The starting design is a 117-residue nanobody that lies against a WYL domain-containing protein from an Acidobacteriota bacterium. All the structures and outcomes here are computed predictions, not laboratory measurements.

Target sequence: MVDAMELQSACDASLRFAIENKRLVCFLYNSKWRVAEPHDYGVKHGASRLLVYQVRGESSGIVRGWKLLDTAKIDQLAVLEATFRGTRGRPDQHHIHWDELFARVR

Starting nanobody: QVQLQESGGGLVEAGGSLRLSCLGSGLILSKLITGWFRQAPGKEREFVASIFGRGGRINYADSVKGRFTISRDNAKNTVYLQMSSLKPEDTAVYYCAGLDDDLEFVWGQGTQVTVSS

The two are predicted to dock like this:
């Protein structure tokens, strides 16, 4: 079984900081620039993942909404000064099983 | 009224150099992220380089590392892309893009770079 510490993202500190301080993040994912609220960060199915609510930018599908991202594919991560209000009040509708949860927005 | 305007594109021989400029109007390029992207005919637009925030954190695509340099002149509200050791595969329309205060991405109209062999 893989140690949860071994599965922490290269962006680990930035993601924890953004979640703890309710800061928006800007990043490149699949060659598309995005702005999103980082909500949950942890290990799922043996890989480091980030649950975001995307608010701006590009997507192959609907721009605004929940996205579950592989943190290894997050590039150019920037923690913005802009903030968001926190959890969207229905985290149970987006509750996915986490093998290990590193951070979750309140 | 928020605009990005690229300039400096053109025709250049392989091994040559060009400097692209991206001038911001109604948006302060040193505040958030500004980047260069390119799109060759028949291909998807791809990331080239970015510069982020007051500290100027820089990133490059692997395909241009060591040949291209992004920089910023905050007094002129301008971001540059110095391209050196140009190759025919660098031929593309180069776009500047930035994040404005409303967190909307603003794109320039693009400038053509053509590298002849």
């Amino acid at each position: 079984m893989v140690d949860a510490m071994e599965l922490q993202s290269a962006c680990d500190a930035s993601l924890r900081f953004a979640i703890e301080n309710k800061r928006l993040v800007c990043f490149l994912y699949n060659s598309k620039w995005r702005v999103a609220e980082p909500h949950d960060y942890g290990v799922k199915h043996g890989a480091s993942r980030l649950l975001v609510y995307q608010v701006r930018g590009e997507s192959s599908g609907i721009v605004r909404g929940w996205k579950l991202l592989d943190t290894a594919k997050i590039d150019q991560l920037a923690v913005l000064e802009a903030t968001f209000r926190g959890t969207r009040g229905r985290p149970d509708q987006h509750h996915i099983h986490w093998d290990e949860l590193f951070a979750r927005v309140r | 009224q928020v605009q990005l305007q690229e300039s400096g594109g053109g025709l250049v021989e392989a091994g040559g150099s060009l400097r692209l400029s991206c001038l911001g109007s109604g948006l302060i390029l040193s505040k958030l992220i500004t980047g260069w992207f390119r799109q060759a005919p028949g291909k998807e637009r791809e990331f080239v380089a970015s510069i982020f925030g007051r500290g100027g954190r820089i990133n490059y695509a692997d395909s241009v590392k060591g040949r291209f340099t992004i920089s910023r002149d905050n007094a002129k509200n301008t971001v540059y892309l110095q391209m050196s050791s140009l190759k025919p595969e660098d031929t593309a329309v180069y776009y500047c893009a930035g994040l404005d205060d409303d967190l909307e991405f603003v794109w320039g109209q693009g400038t053509q770079v053509t590298v002849s062999s």

Residues are numbered sequentially along each chain, without an antibody numbering scheme. The nanobody's I33 in CDR1, F37 in the framework, and A97 and F105 in CDR3 gather around the target's W33, a tryptophan on a strand. Nearby, binder L99 rests on target V35 and L80. CDR2 meets the target loop that runs from Q76 to L80, while binder R45 and E104 form salt bridges with target E58 and R56, respectively.

What happens with R57E+L103F, one change in CDR2 and one in CDR3? The variant is predicted to bind far more weakly. Binder R57 had donated a hydrogen bond to the backbone of target L77, which glutamate cannot do, and L103 had only grazed the patch around target V35 and L80. The model cannot place the variant reliably, so the charge reversal and the added ring remain equally open as causes.

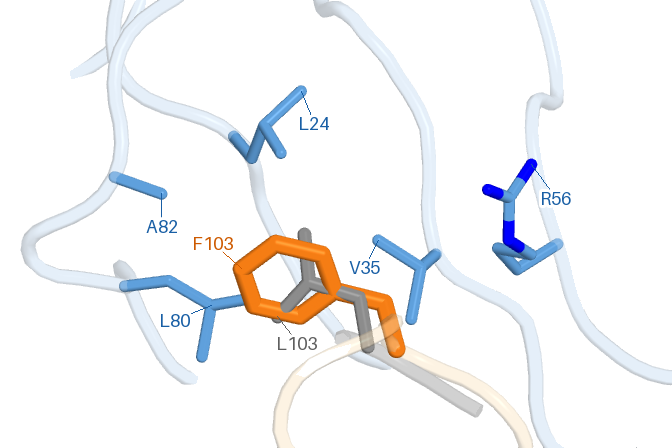
L103F near target L24, V35, R56, L80 and A82, with the old side chain in gray, the new one in orange and target residues in blue. These views use one predicted model apiece and draw its polar contacts as dashes; a bond that most other predictions lack is treated as absent in the text.

How does R57I fare on its own? Predicted affinity decreases. Isoleucine gives up the hydrogen bond to target L77 and finds no lasting contact in its place, while binder F52 slips off target L80. This position probably benefits from a long side chain that can donate to the backbone.

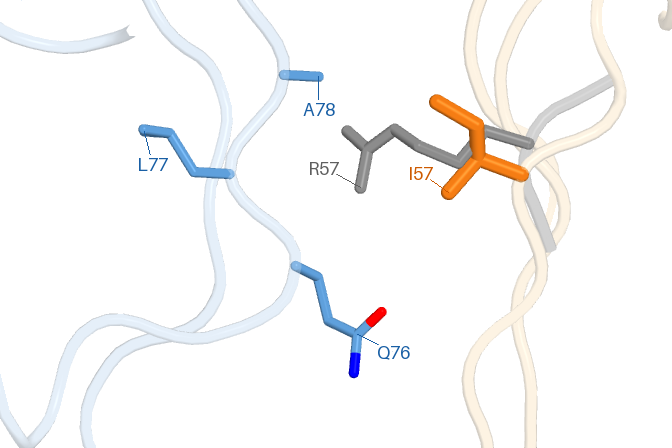
R57I beside target Q76, L77 and A78.

What about N59F, a little further along CDR2? This variant is predicted to bind much more tightly and becomes the working design. Asparagine both packed against target Q76 and hydrogen-bonded to it, whereas phenylalanine only packs. Elsewhere, binder F47 gains a backbone hydrogen bond to target S31, E44 pairs with target K32, and F52 trades target L80 for Q76. A broad ring against the glutamine may seat the nanobody well enough to outweigh the lost bond.

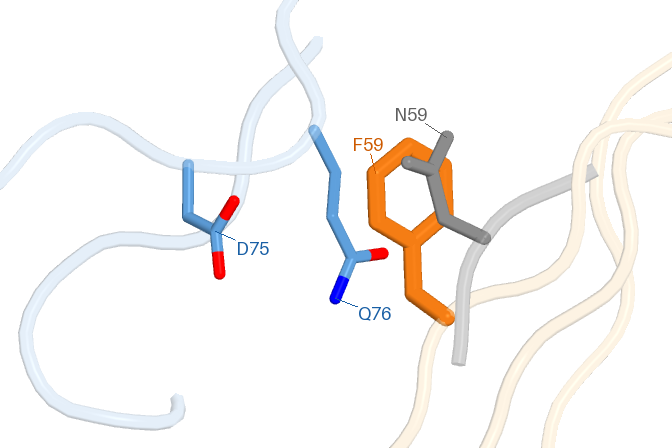
N59F beside target D75 and Q76.

Where does F52M+E104N+F105L lead? It outperforms the working design in silico, and all three changes are carried forward. Binder M52 covers target Q76 and A78 as phenylalanine did, and N104 holds target R56 with a hydrogen bond in place of a salt bridge. The smaller L105 stays on target W33 and G57, leaves R34, V35 and R56, and reaches E58.

Around them, binder L99 picks up target C26, D102 makes a backbone hydrogen bond to target R56, and the E44 salt bridge disappears. CDR3 may be settling into a better fit, though no single change can take the credit.

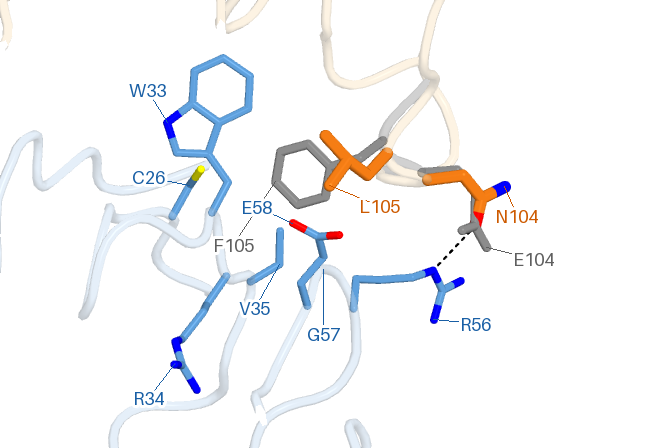
F105L and E104N among target C26, W33, R34, V35, R56, G57 and E58.

What does S50M+L99H do? Predicted affinity drops sharply, and no dependable binding position emerges. Binder S50 had sat against target W33 and hydrogen-bonded to Q76, while L99 covered target C26 and V35. Methionine removes the hydroxyl and needs more room, and histidine brings a polar ring to a nonpolar patch. Either could be responsible.

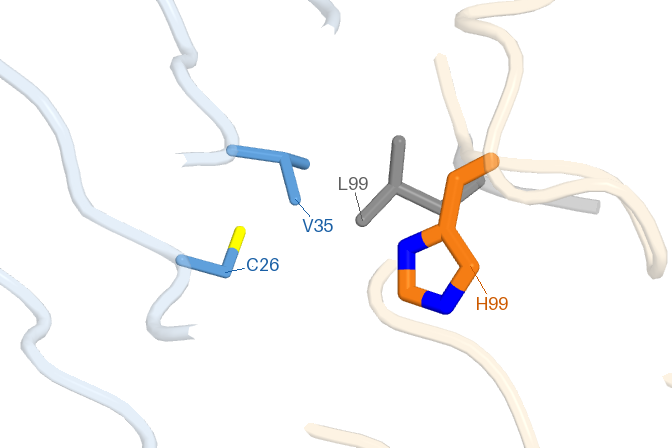
L99H near target C26 and V35, with the variant laid onto the earlier design's pose.

And L99A alone? It is expected to reduce affinity greatly, again leaving the nanobody's placement uncertain. Alanine is nonpolar, but probably too short to reach target C26 and V35 as leucine did. Since nothing else changes, the result points to the leucine side chain itself as a major support for the complex.

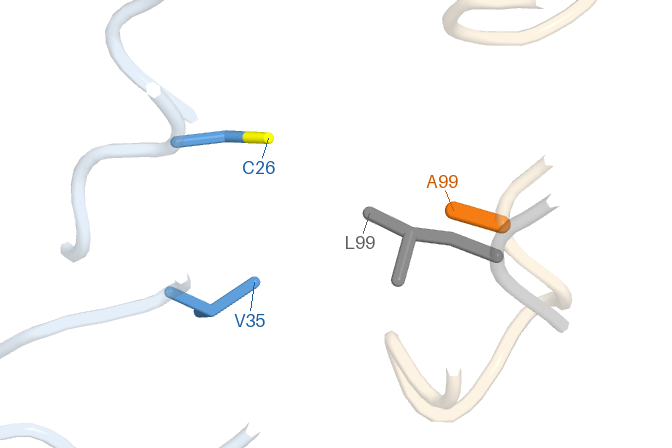
L99A beside target C26 and V35.

How does the combination I33V+G35F+L105Y compare? It scores far below the working design, with no trustworthy model of the complex. Binder I33 and L105 had both leaned on target W33, and G35 lay just at its edge. Putting a ring where glycine had no side chain could crowd the tryptophan, but the shorter valine and bulkier tyrosine may also contribute.

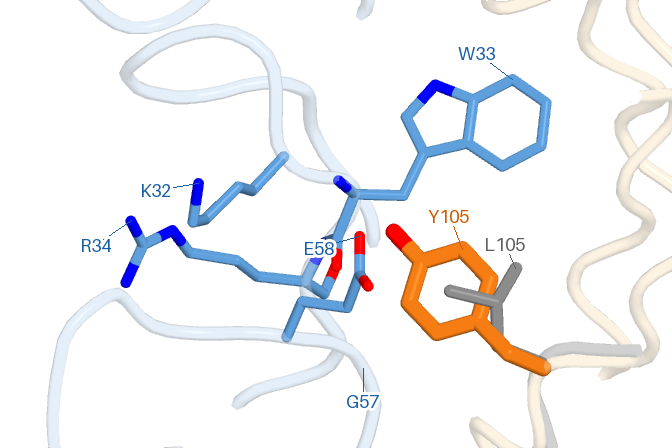
L105Y near target K32, W33, R34, G57 and E58, with the variant laid onto the earlier design's pose.

What if F59N restores the original asparagine? The variant is predicted to bind much more weakly. N59 still lies against target Q76, but binder F47 loses its backbone bond to target S31, and S50 loses both target W33 and Q76. The position has now been tested in both directions, and the ring appears to help hold neighboring binder residues against the target.

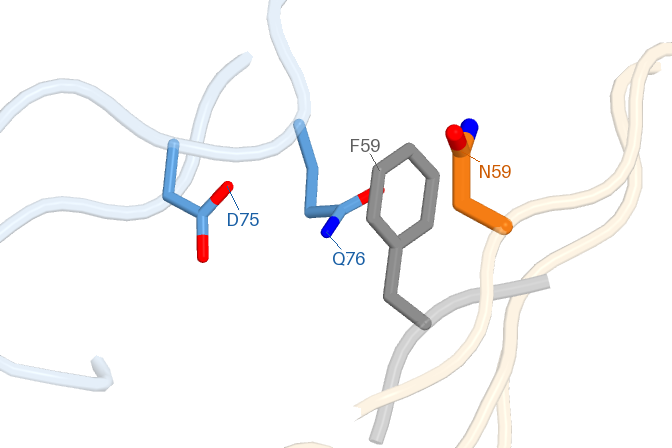
F59N beside target D75 and Q76.

What comes of G98W in CDR3? Predicted affinity decreases steeply. Glycine only brushed target W33, and the new tryptophan makes no stable contact with the target. Binder I33 gains target C26 and E44 regains target K32, but A97 leaves target W33, M52 leaves A78, and D102 loses its bond to R56. The bulk probably disturbs the loop without adding useful surface.

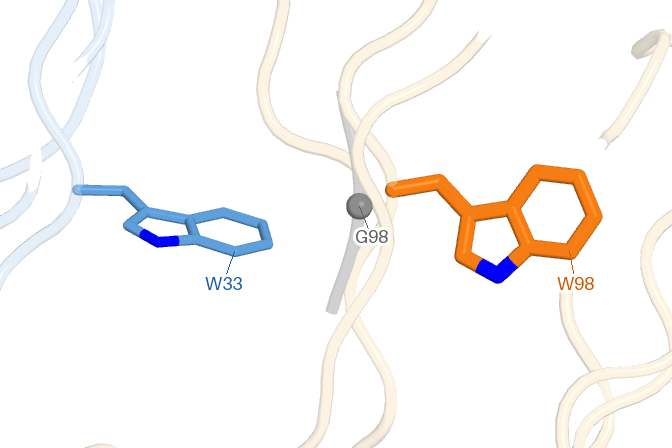
G98W near target W33.

How do two CDR1 changes, L32Y+T34S, perform? They are expected to enhance affinity, and both join the working design. Binder L32 hardly reached target L80, whereas tyrosine packs against it. Position 34 stays at the fringe of target W33 with either side chain. Binder I33 also gains target Q76, while L99 lets go of C26. The ring's longer reach is a plausible explanation, although the two changes are not tested separately.

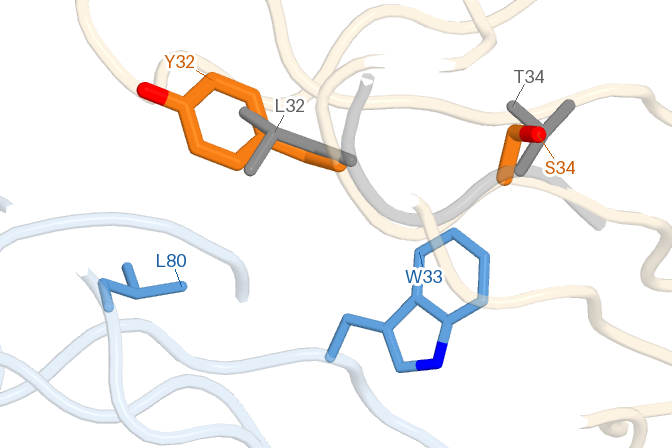
L32Y and T34S with target W33 and L80.

What is the effect of M52S+L99Y? The pair underperforms badly in silico. Binder Y99 spreads over target C26, W33 and V35, where leucine was touching V35, but S52 abandons the packing that methionine provided on target Q76 and A78. The loss in CDR2 may dominate, or tyrosine may fit awkwardly despite touching more of the target.

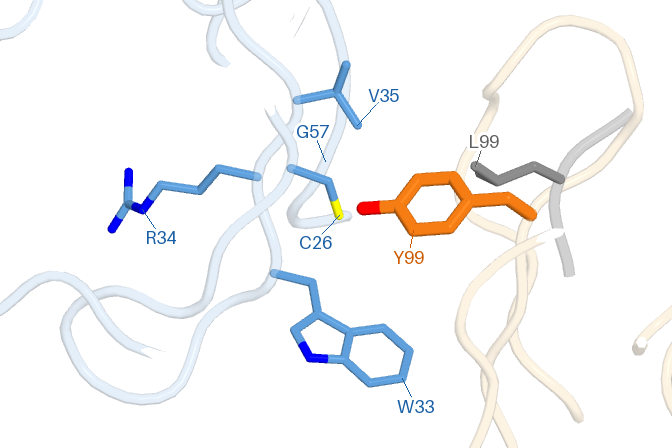
L99Y among target C26, W33, R34, V35 and G57.

How does A97G+L105M turn out? It scores below the working design. Without its methyl group, binder position 97 scarcely meets target W33, and M105 keeps that tryptophan but loses target G57 and E58. New contacts from binder M52 to target L77 and from R54 to target E81 apparently do not make up for the thinner CDR3 packing.

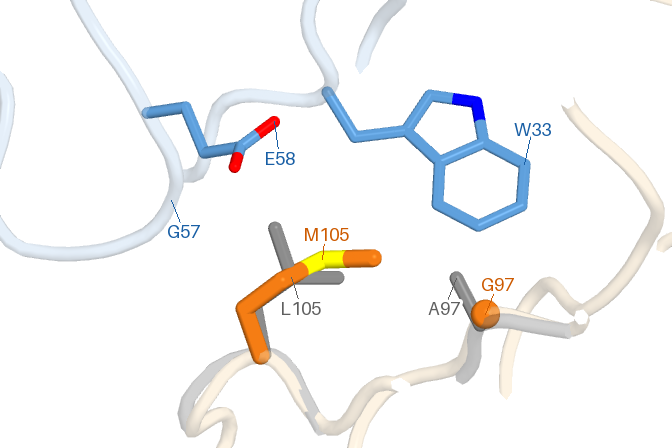
L105M and A97G near target W33, G57 and E58.

What about a larger side chain there, with A97L? Predicted affinity falls a long way. Leucine still rests on target W33, but binder I33 loses target Q76, F37 loses L28, and F47 loses its backbone bond to S31. The extra volume seems to push the surrounding surface away, suggesting that alanine is about the size this space allows.

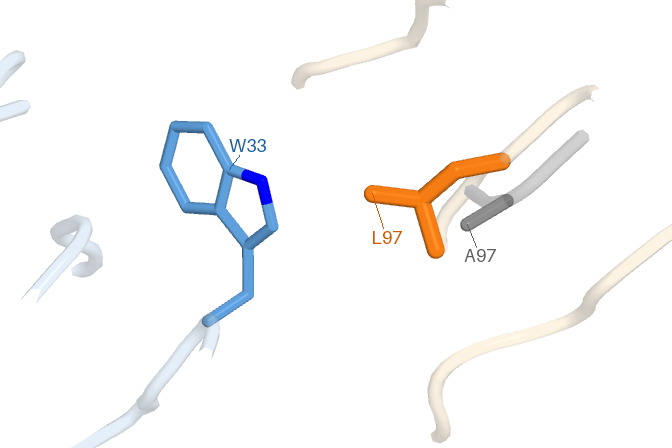
A97L beside target W33.

What happens when L99D introduces a charge into CDR3? The variant is predicted to bind far more weakly, and the model settles on no convincing arrangement. Leucine had covered target V35. Burying a carboxylate against a valine would strip away its water without offering a polar partner, which fits the inference that this position needs nonpolar bulk.

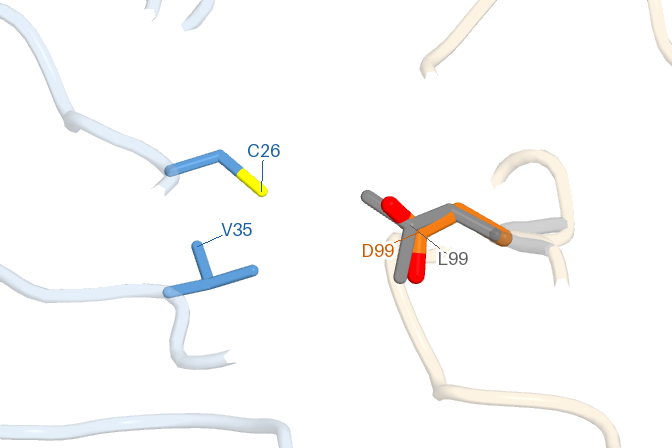
L99D near target C26 and V35, with the variant laid onto the earlier design's pose.

How does L105Q compare? It is expected to reduce affinity. Like methionine before it, glutamine stays on target W33 but gives up G57 and E58. Binder S50 also loses target W33 and L99 loses V35, although R54 gains a salt bridge to target E81. Leucine's compact, branched shape may fill this corner better than a flexible, unbranched chain.

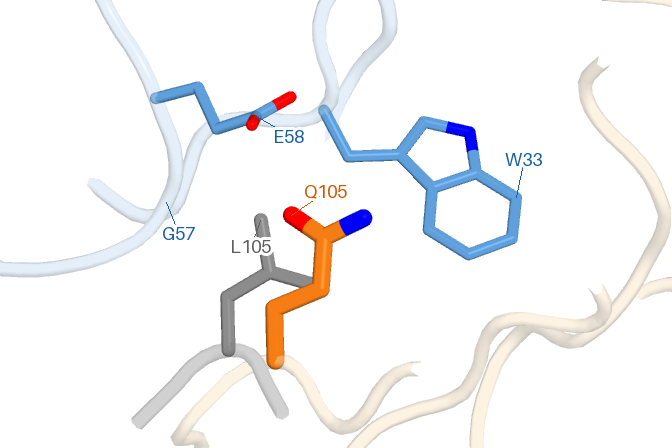
L105Q near target W33, G57 and E58.

What does S34T+F59N+N104D bring? It scores well below the working design, a large predicted loss. Binder T34 remains peripheral to target W33, D104 forms a salt bridge with target R56, and N59 now only skims target Q76. Binder Y32 and R54 gain contacts with target A82 and E81, respectively, while I33 loses target Q76, F47 loses S31 and S50 loses W33. Those last two losses also followed F59N alone, making it the leading suspect.

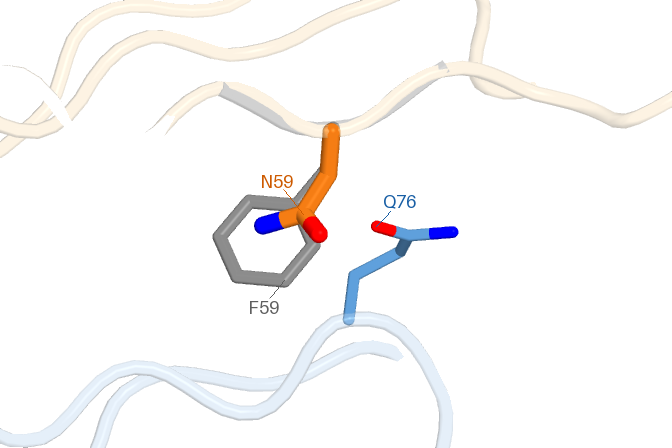
F59N beside target Q76, with the old binder laid onto the new pose.

And how does I33V+L99I+L105P do? Predicted affinity decreases greatly. Binder V33 keeps target W33 but not Q76, I99 leaves target V35 and only grazes W33, and P105 retains just target G57. Binder S50 and M52 lose packing too. All three new side chains are nonpolar, so shape, or proline's constraint on the backbone, is the likelier problem, though the blame cannot be divided.

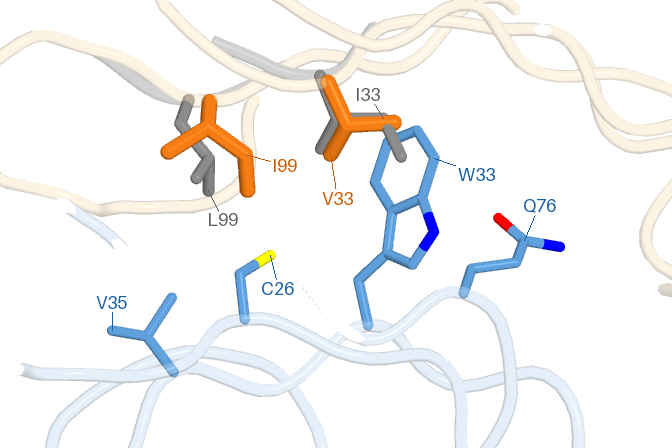
I33V and L99I among target C26, W33, V35 and Q76.

The best design overall carries L32Y+T34S+F52M+N59F+E104N+F105L. It is predicted to bind much more tightly than the starting nanobody, and its interface is modelled with confidence.

Final nanobody: QVQLQESGGGLVEAGGSLRLSCLGSGLILSKYISGWFRQAPGKEREFVASIMGRGGRIFYADSVKGRFTISRDNAKNTVYLQMSSLKPEDTAVYYCAGLDDDLNLVWGQGTQVTVSS

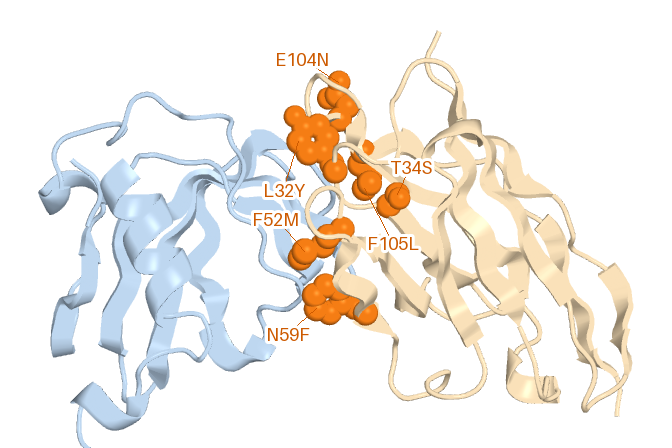
The whole final complex, with the target in pale blue, the binder in pale orange and side chains that differ from the start as orange spheres.

Against this target, the predictions favor closely fitted, mostly nonpolar packing around its W33, V35 and Q76. The strongest evidence is for phenylalanine at binder position 59, against target Q76, and leucine at 99, against target V35. Around target W33, the preferred arrangement is a small alanine at 97, glycine beside it at 98, and a leucine at 105 that also reaches target G57 and E58. Binder I33, F37, F47 and S50 complete that surface. Tyrosine at 32 on target L80 and methionine at 52 on target Q76 and A78 belong to favored combinations, so their individual value is less certain.

Polar contacts complement this packing. The predictions favor keeping arginine at binder position 57, and the best design pairs binder R45 with target E58 and hydrogen-bonds to target R56 through D102 and N104. They argue against shrinking or charging position 99, enlarging 97 or 98, and putting polar amides at 59 or 105. An extra salt bridge at the edge, such as binder R54 to target E81, does not rescue predicted affinity in any variant where the central packing loosens.